# Minibinder variants against a bacterial SCP orthologue domain-containing protein

The target was a bacterial SCP orthologue domain-containing protein from Actinomycetes.

Target sequence: MSDLRADLLAVAEWLRDEATPAPDRKVLAAAVRTSARALAKDAPGKSVEVRVPPFVAVQCISGPRHTRGTPPNVVETDARTWLLLATGLLTFEKAVEETRVMASGSRASEVAQWLPLLPL

Starting minibinder: SIREEIESLARRVAREEGEPDAQLREVRELIKRLEEMDKAGGDYYALIHLVELADETLDRIEAIRRRRQ

Co-folded model of the target and the binder:
Amino acid sequence: MSDLRADLLAVAEWLRDEATPAPDRKVLAAAVRTSARALAKDAPGKSVEVRVPPFVAVQCISGPRHTRGTPPNVVETDARTWLLLATGLLTFEKAVEETRVMASGSRASEVAQWLPLLPL
Amino acid sequence: SIREEIESLARRVAREEGEPDAQLREVRELIKRLEEMDKAGGDYYALIHLVELADETLDRIEAIRRRRQ
Repeated sequence: MSDLRADLLAVAEWLRDEATPAPDRKVLAAAVRTSARALAKDAPGKSVEVRVPPFVAVQCISGPRHTRGTPPNVVETDARTWLLLATGLLTFEKAVEETRVMASGSRASEVAQWLPLLPL
Repeated sequence: SIREEIESLARRVAREEGEPDAQLREVRELIKRLEEMDKAGGDYYALIHLVELADETLDRIEAIRRRRQ
């Protein structure tokens, strides 16, 4: 968790103002990987998969895995949108409404109960 | 295969064998190819592991380059 704060603060200016130059790949990748893994640590389980291509995918949230014959529970989004969710600068509901997050499966929206990971 | 290319580069870099500037160009090209494969769709989980290995290798190349300059 100490690394989570440092990694998110390194991208905070860019998250608050998209006109700021995007962070370099190393900084971006660290923020995305650390925050996604923090979600999996806070909400351990294999019921929902969170994908932030190309950097990370984690499984999270307790309960039975995907039921055979039903769609898997997946949340997929880009790196900037994921970091906005992780920091609370964007709500999960708003991100889905604006088609910035793909949420499929009956349990995918449960990710919202665990956000933000670290409010800015 | 791209996996074999990345793993070979990672081994050479770990042994500090080869020229760092050339290896930097090599790993950047491999990362670009991986990102193109991501856009085309495929085995996402295997791809993530390769991207992370490539990113780690890039970091090591840069560290070697700094030490030798």

All structures and binding effects here were predicted rather than measured, so experiments might disagree.

## Helix 3 and the target's arginines

In round 1, with Asp55Asn applied, predicted binding was greatly reduced. Asp55, on the binder's third helix, had formed salt bridges with target Arg25 and Arg33, and the variant could not be placed confidently on the target. Asparagine has nearly the same shape but is neutral, which pointed to the negative charge as the important feature.

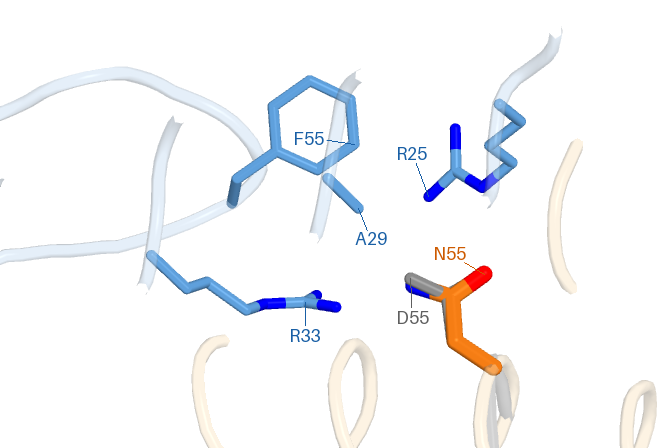
Asp55Asn laid onto the baseline pose, with the old side chain in gray, the new one in orange, and target Arg25, Ala29, Arg33 and Phe55 in blue. In every panel, a dashed line is a polar contact in that particular model; the text follows the consensus of the predictions, so the two can differ.

Tyr44Trp + Asp55Glu, in round 2, likely disfavored complex formation by a wide margin. Binder Tyr44, also on helix 3, had rested against target Arg51, Pro53 and Ala57 and hydrogen-bonded to the backbone of Val52 and Val56. No reliable binding mode emerged. Either the bulkier ring or the longer acid could have spoiled the fit.

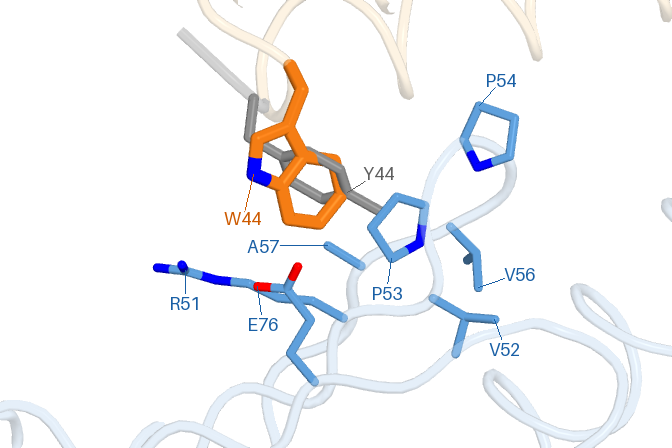
Tyr44Trp beside target Arg51, Val52, Pro53, Val56 and Ala57.

When Asp55Trp was applied in round 3, contact with the target was expected to weaken sharply. The complex no longer had a well-defined arrangement, plausibly because a large neutral ring could not replace a small carboxylate between target Arg25 and Arg33.

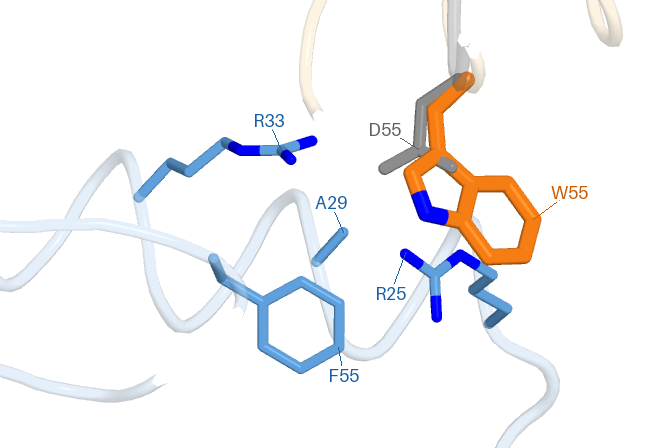
Asp55Trp superimposed on the baseline pose, with target Arg25, Ala29, Arg33 and Phe55.

Introducing Glu52Ile in round 4 greatly lowered the predicted affinity. Binder Glu52, a helical turn from Asp55, had lain against target Arg33 and formed a salt bridge with Arg37. The variant's placement was uncertain, suggesting that this basic patch needed an acid here too. The starting design remained the baseline.

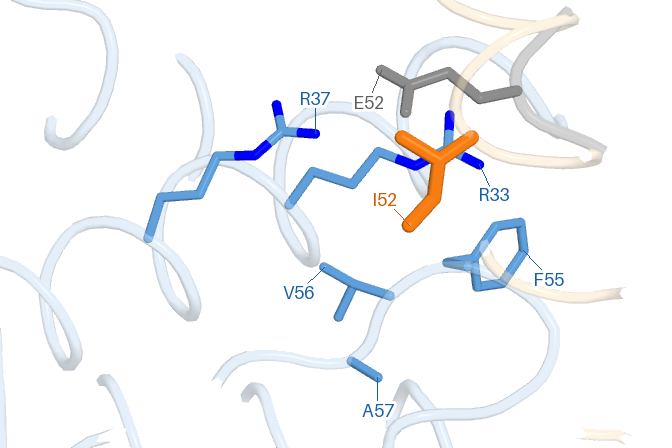
Glu52Ile with target Arg33, Arg37, Phe55, Val56 and Ala57.

## Helix 3 opposite target Lys26

With Leu58Glu applied in round 5, modelled binding was enhanced, and the variant became the baseline. Binder Leu58 had made no steady contact, whereas Glu58 lay against target Lys26. Binder Glu62 gained a salt bridge to that lysine as Asp59 stopped packing against it, and binder Ile48 shifted from target Ala57 to Pro54. A more acidic surface probably suited the lysine, although the new salt bridge came from a neighbor of the mutated residue.

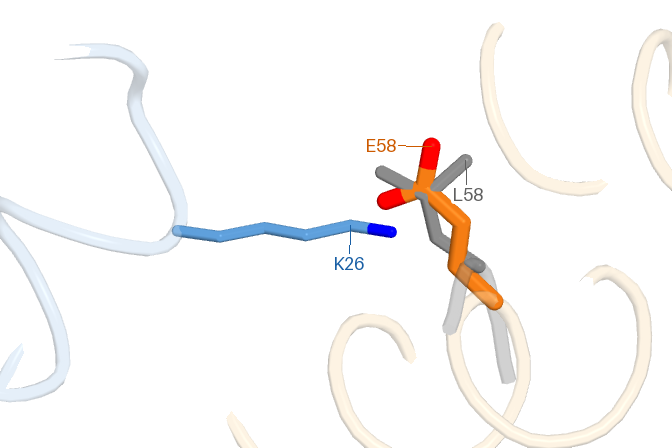
Leu58Glu opposite target Lys26.

Glu62Lys, in round 6, likely disfavored complex formation. The salt bridge to target Lys26 gave way to a glancing contact between like charges, and binder Ile48 slipped back from target Pro54 to Ala57. This fitted the idea that the Glu62 pairing had contributed to the previous gain.

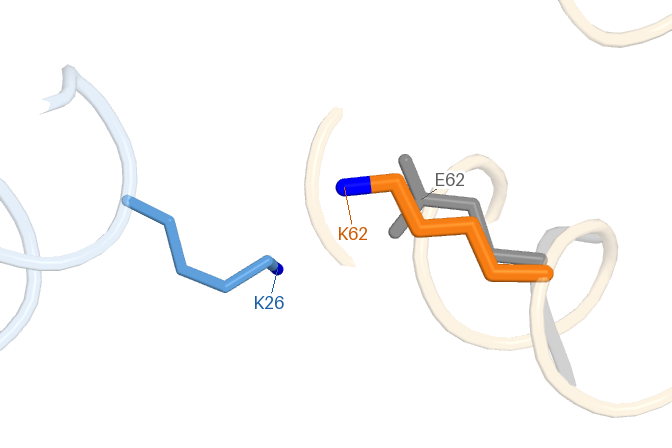
Glu62Lys next to target Lys26.

## The binding face of helix 3

When Asp55Lys was applied in round 7, contact was predicted to weaken severely. No dependable pose was found, presumably because a positive side chain now faced target Arg25 and Arg33, turning attraction into repulsion.

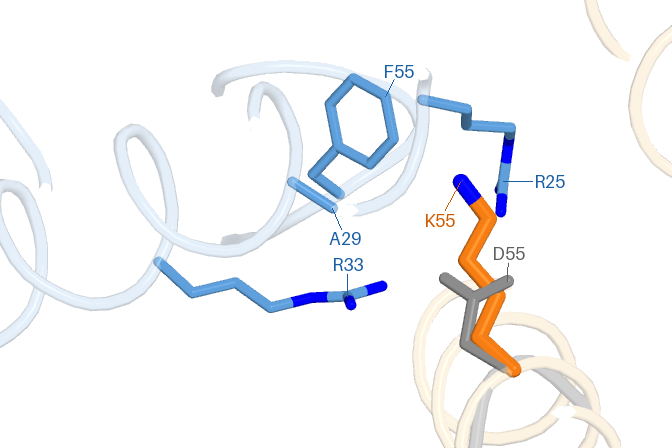
Asp55Lys laid onto the baseline pose near target Arg25, Ala29, Arg33 and Phe55.

Introducing Ile48Glu + Asp55Glu in round 8 lowered the computed affinity steeply. Binder Ile48 had nestled against target Pro54, Phe55 and Val56, a nonpolar surface where burying a charge would be costly. Glu55 kept its charge but may have been too long for the target arginines. The docking was unresolved, and neither mutation could be blamed alone.

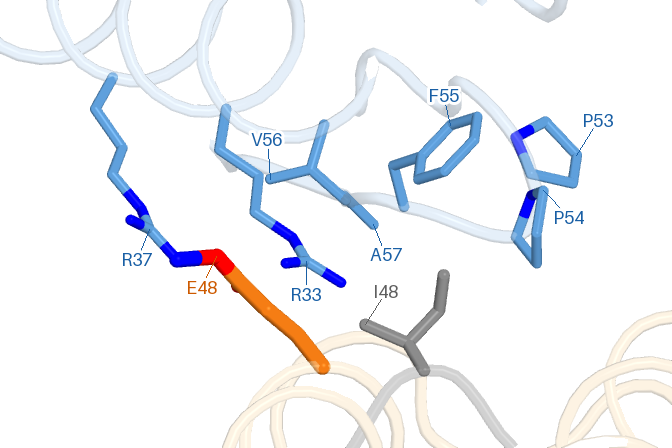
Ile48Glu with target Arg33, Arg37 and the stretch from Pro53 to Ala57.

With Asp55Tyr + Glu58Asp applied in round 9, predicted binding was much reduced. The pair removed the acid facing target Arg25 and Arg33 and shortened the one beside Lys26, leaving no convincing complex. Earlier single mutations suggested that losing Asp55 would have sufficed, so the effect of Asp58 stayed unknown.

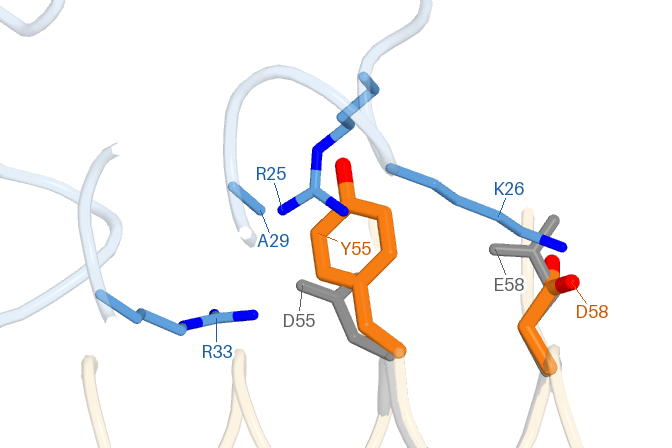
Asp55Tyr + Glu58Asp overlaid on the baseline pose, with target Arg25, Lys26, Ala29 and Arg33.

In round 10, Glu58Leu + Asp59Lys likely disfavored complex formation strongly. In the baseline, binder Glu58 touched target Lys26 and binder Asp59 formed a salt bridge with it. The variant had no trustworthy pose. Removing one acid and reversing the charge of another probably made this stretch inhospitable to the lysine.

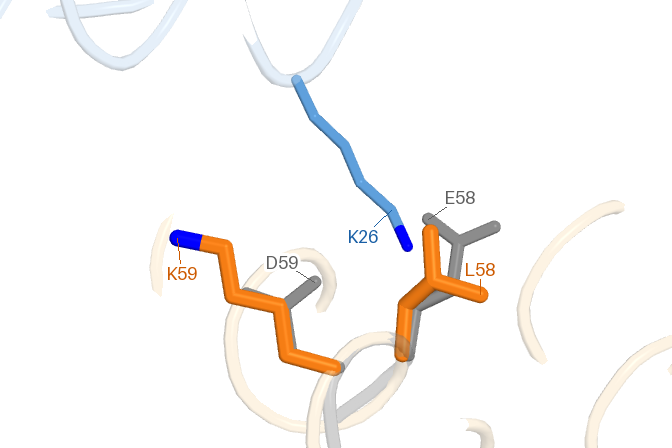
Glu58Leu + Asp59Lys superimposed on the baseline pose beside target Lys26.

## Helix 2 and the target's proline loop

When Asp38Ile + Tyr45Val was applied in round 11, contact was expected to strengthen greatly, and both mutations joined Leu58Glu in the baseline. On binder helix 2, Ile38 sat against target Pro54 as the aspartate had, but offered a nonpolar partner for the ring. On helix 3, Val45 only grazed target Glu49, whereas Tyr45 had hydrogen-bonded to it and packed against both it and Ala57. Binder Glu35 and Tyr44 gained packing against target Pro54 and Val56, respectively. A better hydrophobic fit around the loop was a plausible explanation, though neither mutation was tested alone.

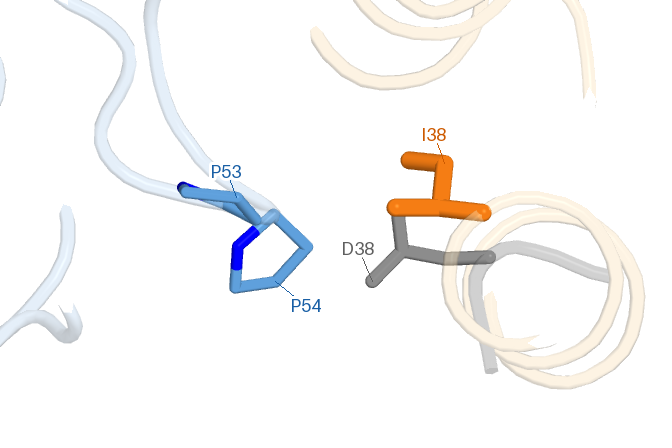
Asp38Ile beside target Pro53 and Pro54.

Introducing Glu35Leu in round 12 sharply lowered the predicted affinity. This helix 2 position still touched target Pro54 but lost its salt bridge to Arg25, and binder Tyr44 lost contact with target Ala57. Nonpolar packing apparently could not make up for the missing charge pair.

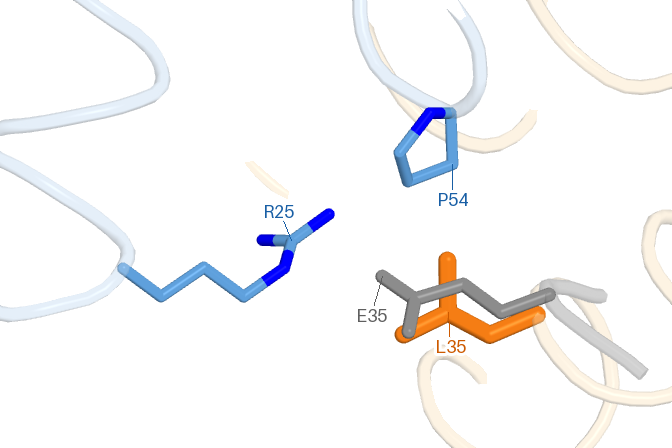
Glu35Leu with target Arg25 and Pro54.

With Ile38Tyr + Glu62Tyr applied in round 13, modelled binding was greatly reduced. Binder Tyr38 lay against target Pro53 instead of Pro54 and hydrogen-bonded to Glu76, while binder Tyr62 made no lasting contact in place of the salt bridge to target Lys26. Binder Tyr44 also gained a hydrogen bond to the target's Val52 backbone, and binder Glu52 packed against target Arg33. These additions seemingly did not offset the losses at Pro54 and Lys26, whose separate costs were unknown.

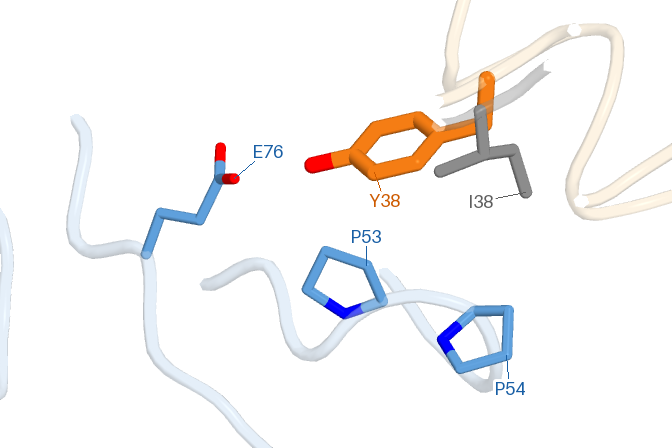
Ile38Tyr with target Pro53, Pro54 and Glu76.

## The middle of helix 3

Asp55Arg, in round 14, likely disfavored complex formation heavily. An arginine now stood where the aspartate had bridged target Arg25 and Arg33, and the binder's position became uncertain. As with lysine, repulsion probably compounded the loss of the acid.

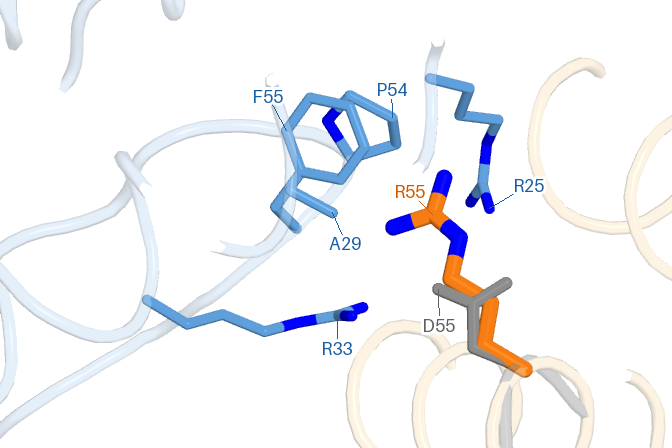
Asp55Arg laid onto the baseline pose among target Arg25, Ala29, Arg33, Pro54 and Phe55.

When Asp55Gln + Glu62Leu was applied in round 15, contact was predicted to weaken drastically. Neutral side chains replaced acids that had paired with target Arg25, Arg33 and Lys26, and no credible docking remained. Lost charge complementarity was the likely cause, though it could not be divided between the sites.

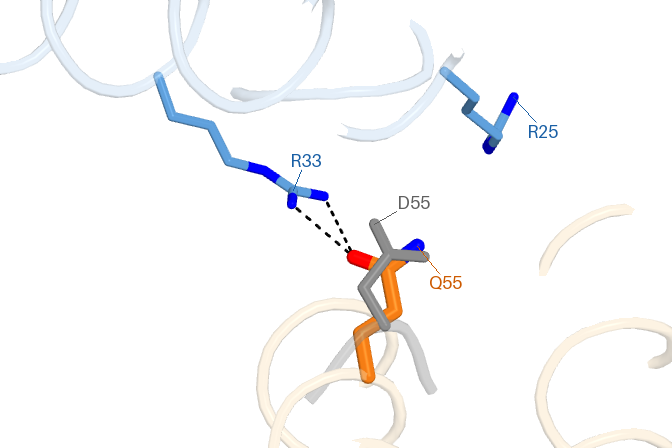
Asp55Gln with target Arg25 and Arg33.

Introducing Val51Gln in round 16 greatly lowered the computed affinity. Both side chains only brushed target Arg25, Arg33 and Pro54, so direct contacts did not explain the drop. Binder Tyr44, however, lost its packing and backbone hydrogen bond with target Val56, hinting that the longer, polar residue had disturbed the seating of the helix.

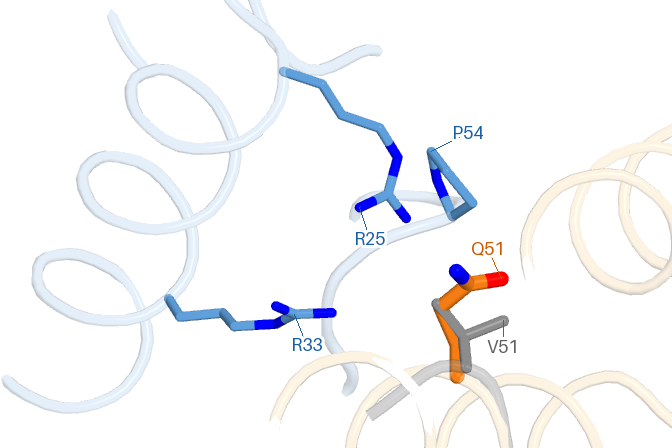
Val51Gln near target Arg25, Arg33 and Pro54.

## The start of helix 3

With Tyr44Leu applied in round 17, predicted binding was enhanced, and the mutation was kept. Binder Tyr44 had touched target Arg51, Pro53, Val56 and Ala57 and hydrogen-bonded to the Val56 backbone, whereas Leu44 touched only Pro53. Its neighbors filled in: binder Val45 now met target Arg51 and Ala57, and binder Ile48 gained target Pro53 while losing Phe55. The smaller side chain may have let this end of the helix settle more snugly.

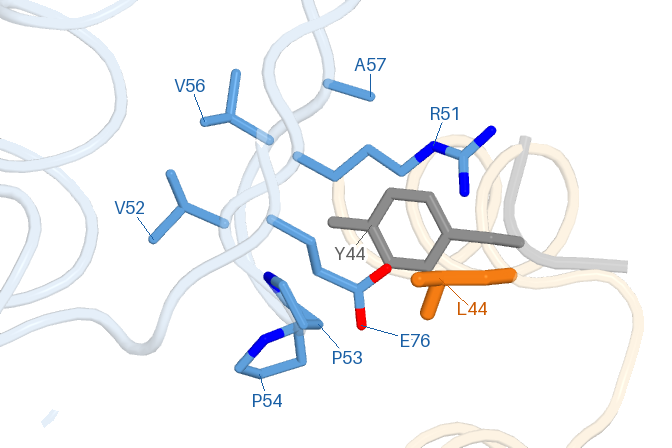
Tyr44Leu beside target Arg51, Pro53, Val56 and Ala57.

## The whole interface

The best design carried Asp38Ile + Tyr44Leu + Tyr45Val + Leu58Glu. It was predicted to bind far better than the start, with a confidently modelled interface.

Final sequence: SIREEIESLARRVAREEGEPDAQLREVRELIKRLEEMIKAGGDLVALIHLVELADETEDRIEAIRRRRQ

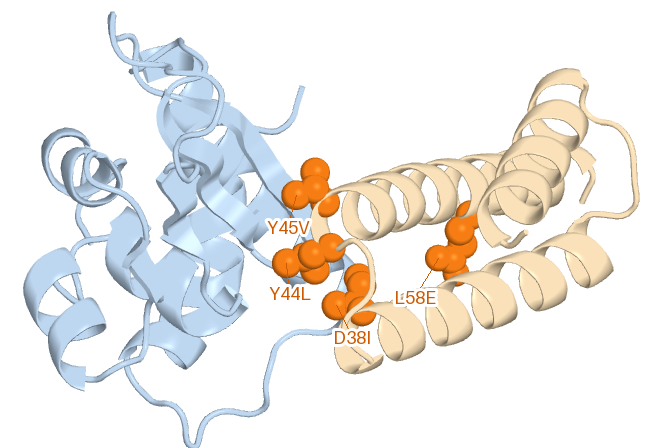
The final complex, with the target in pale blue, the binder in pale orange and side chains that differ from the start as orange spheres.

The predictions favored a binder that met the target's basic helical surface with acids: Glu35 for target Arg25, Glu52 for Arg37, Asp55 for Arg25 and Arg33, and Asp59 and Glu62 for Lys26. Binder Glu58 helped when introduced, perhaps indirectly, since it was not among the final contacts. Every variant lacking Asp55 fared far worse, although glutamate was tried there only alongside other mutations.

Around the target's Pro53 and Pro54 loop and its flanking strands, the predictions favored aliphatic binder side chains, namely Ile38, Leu44, Val45 and Ile48, with Val51 retained nearby. They argued against neutralizing or reversing the interface acids and against glutamine at binder position 51. Less certainly, since these came in paired mutations, they also argued against a charge at 48, tyrosine at 38 and tryptophan at 44.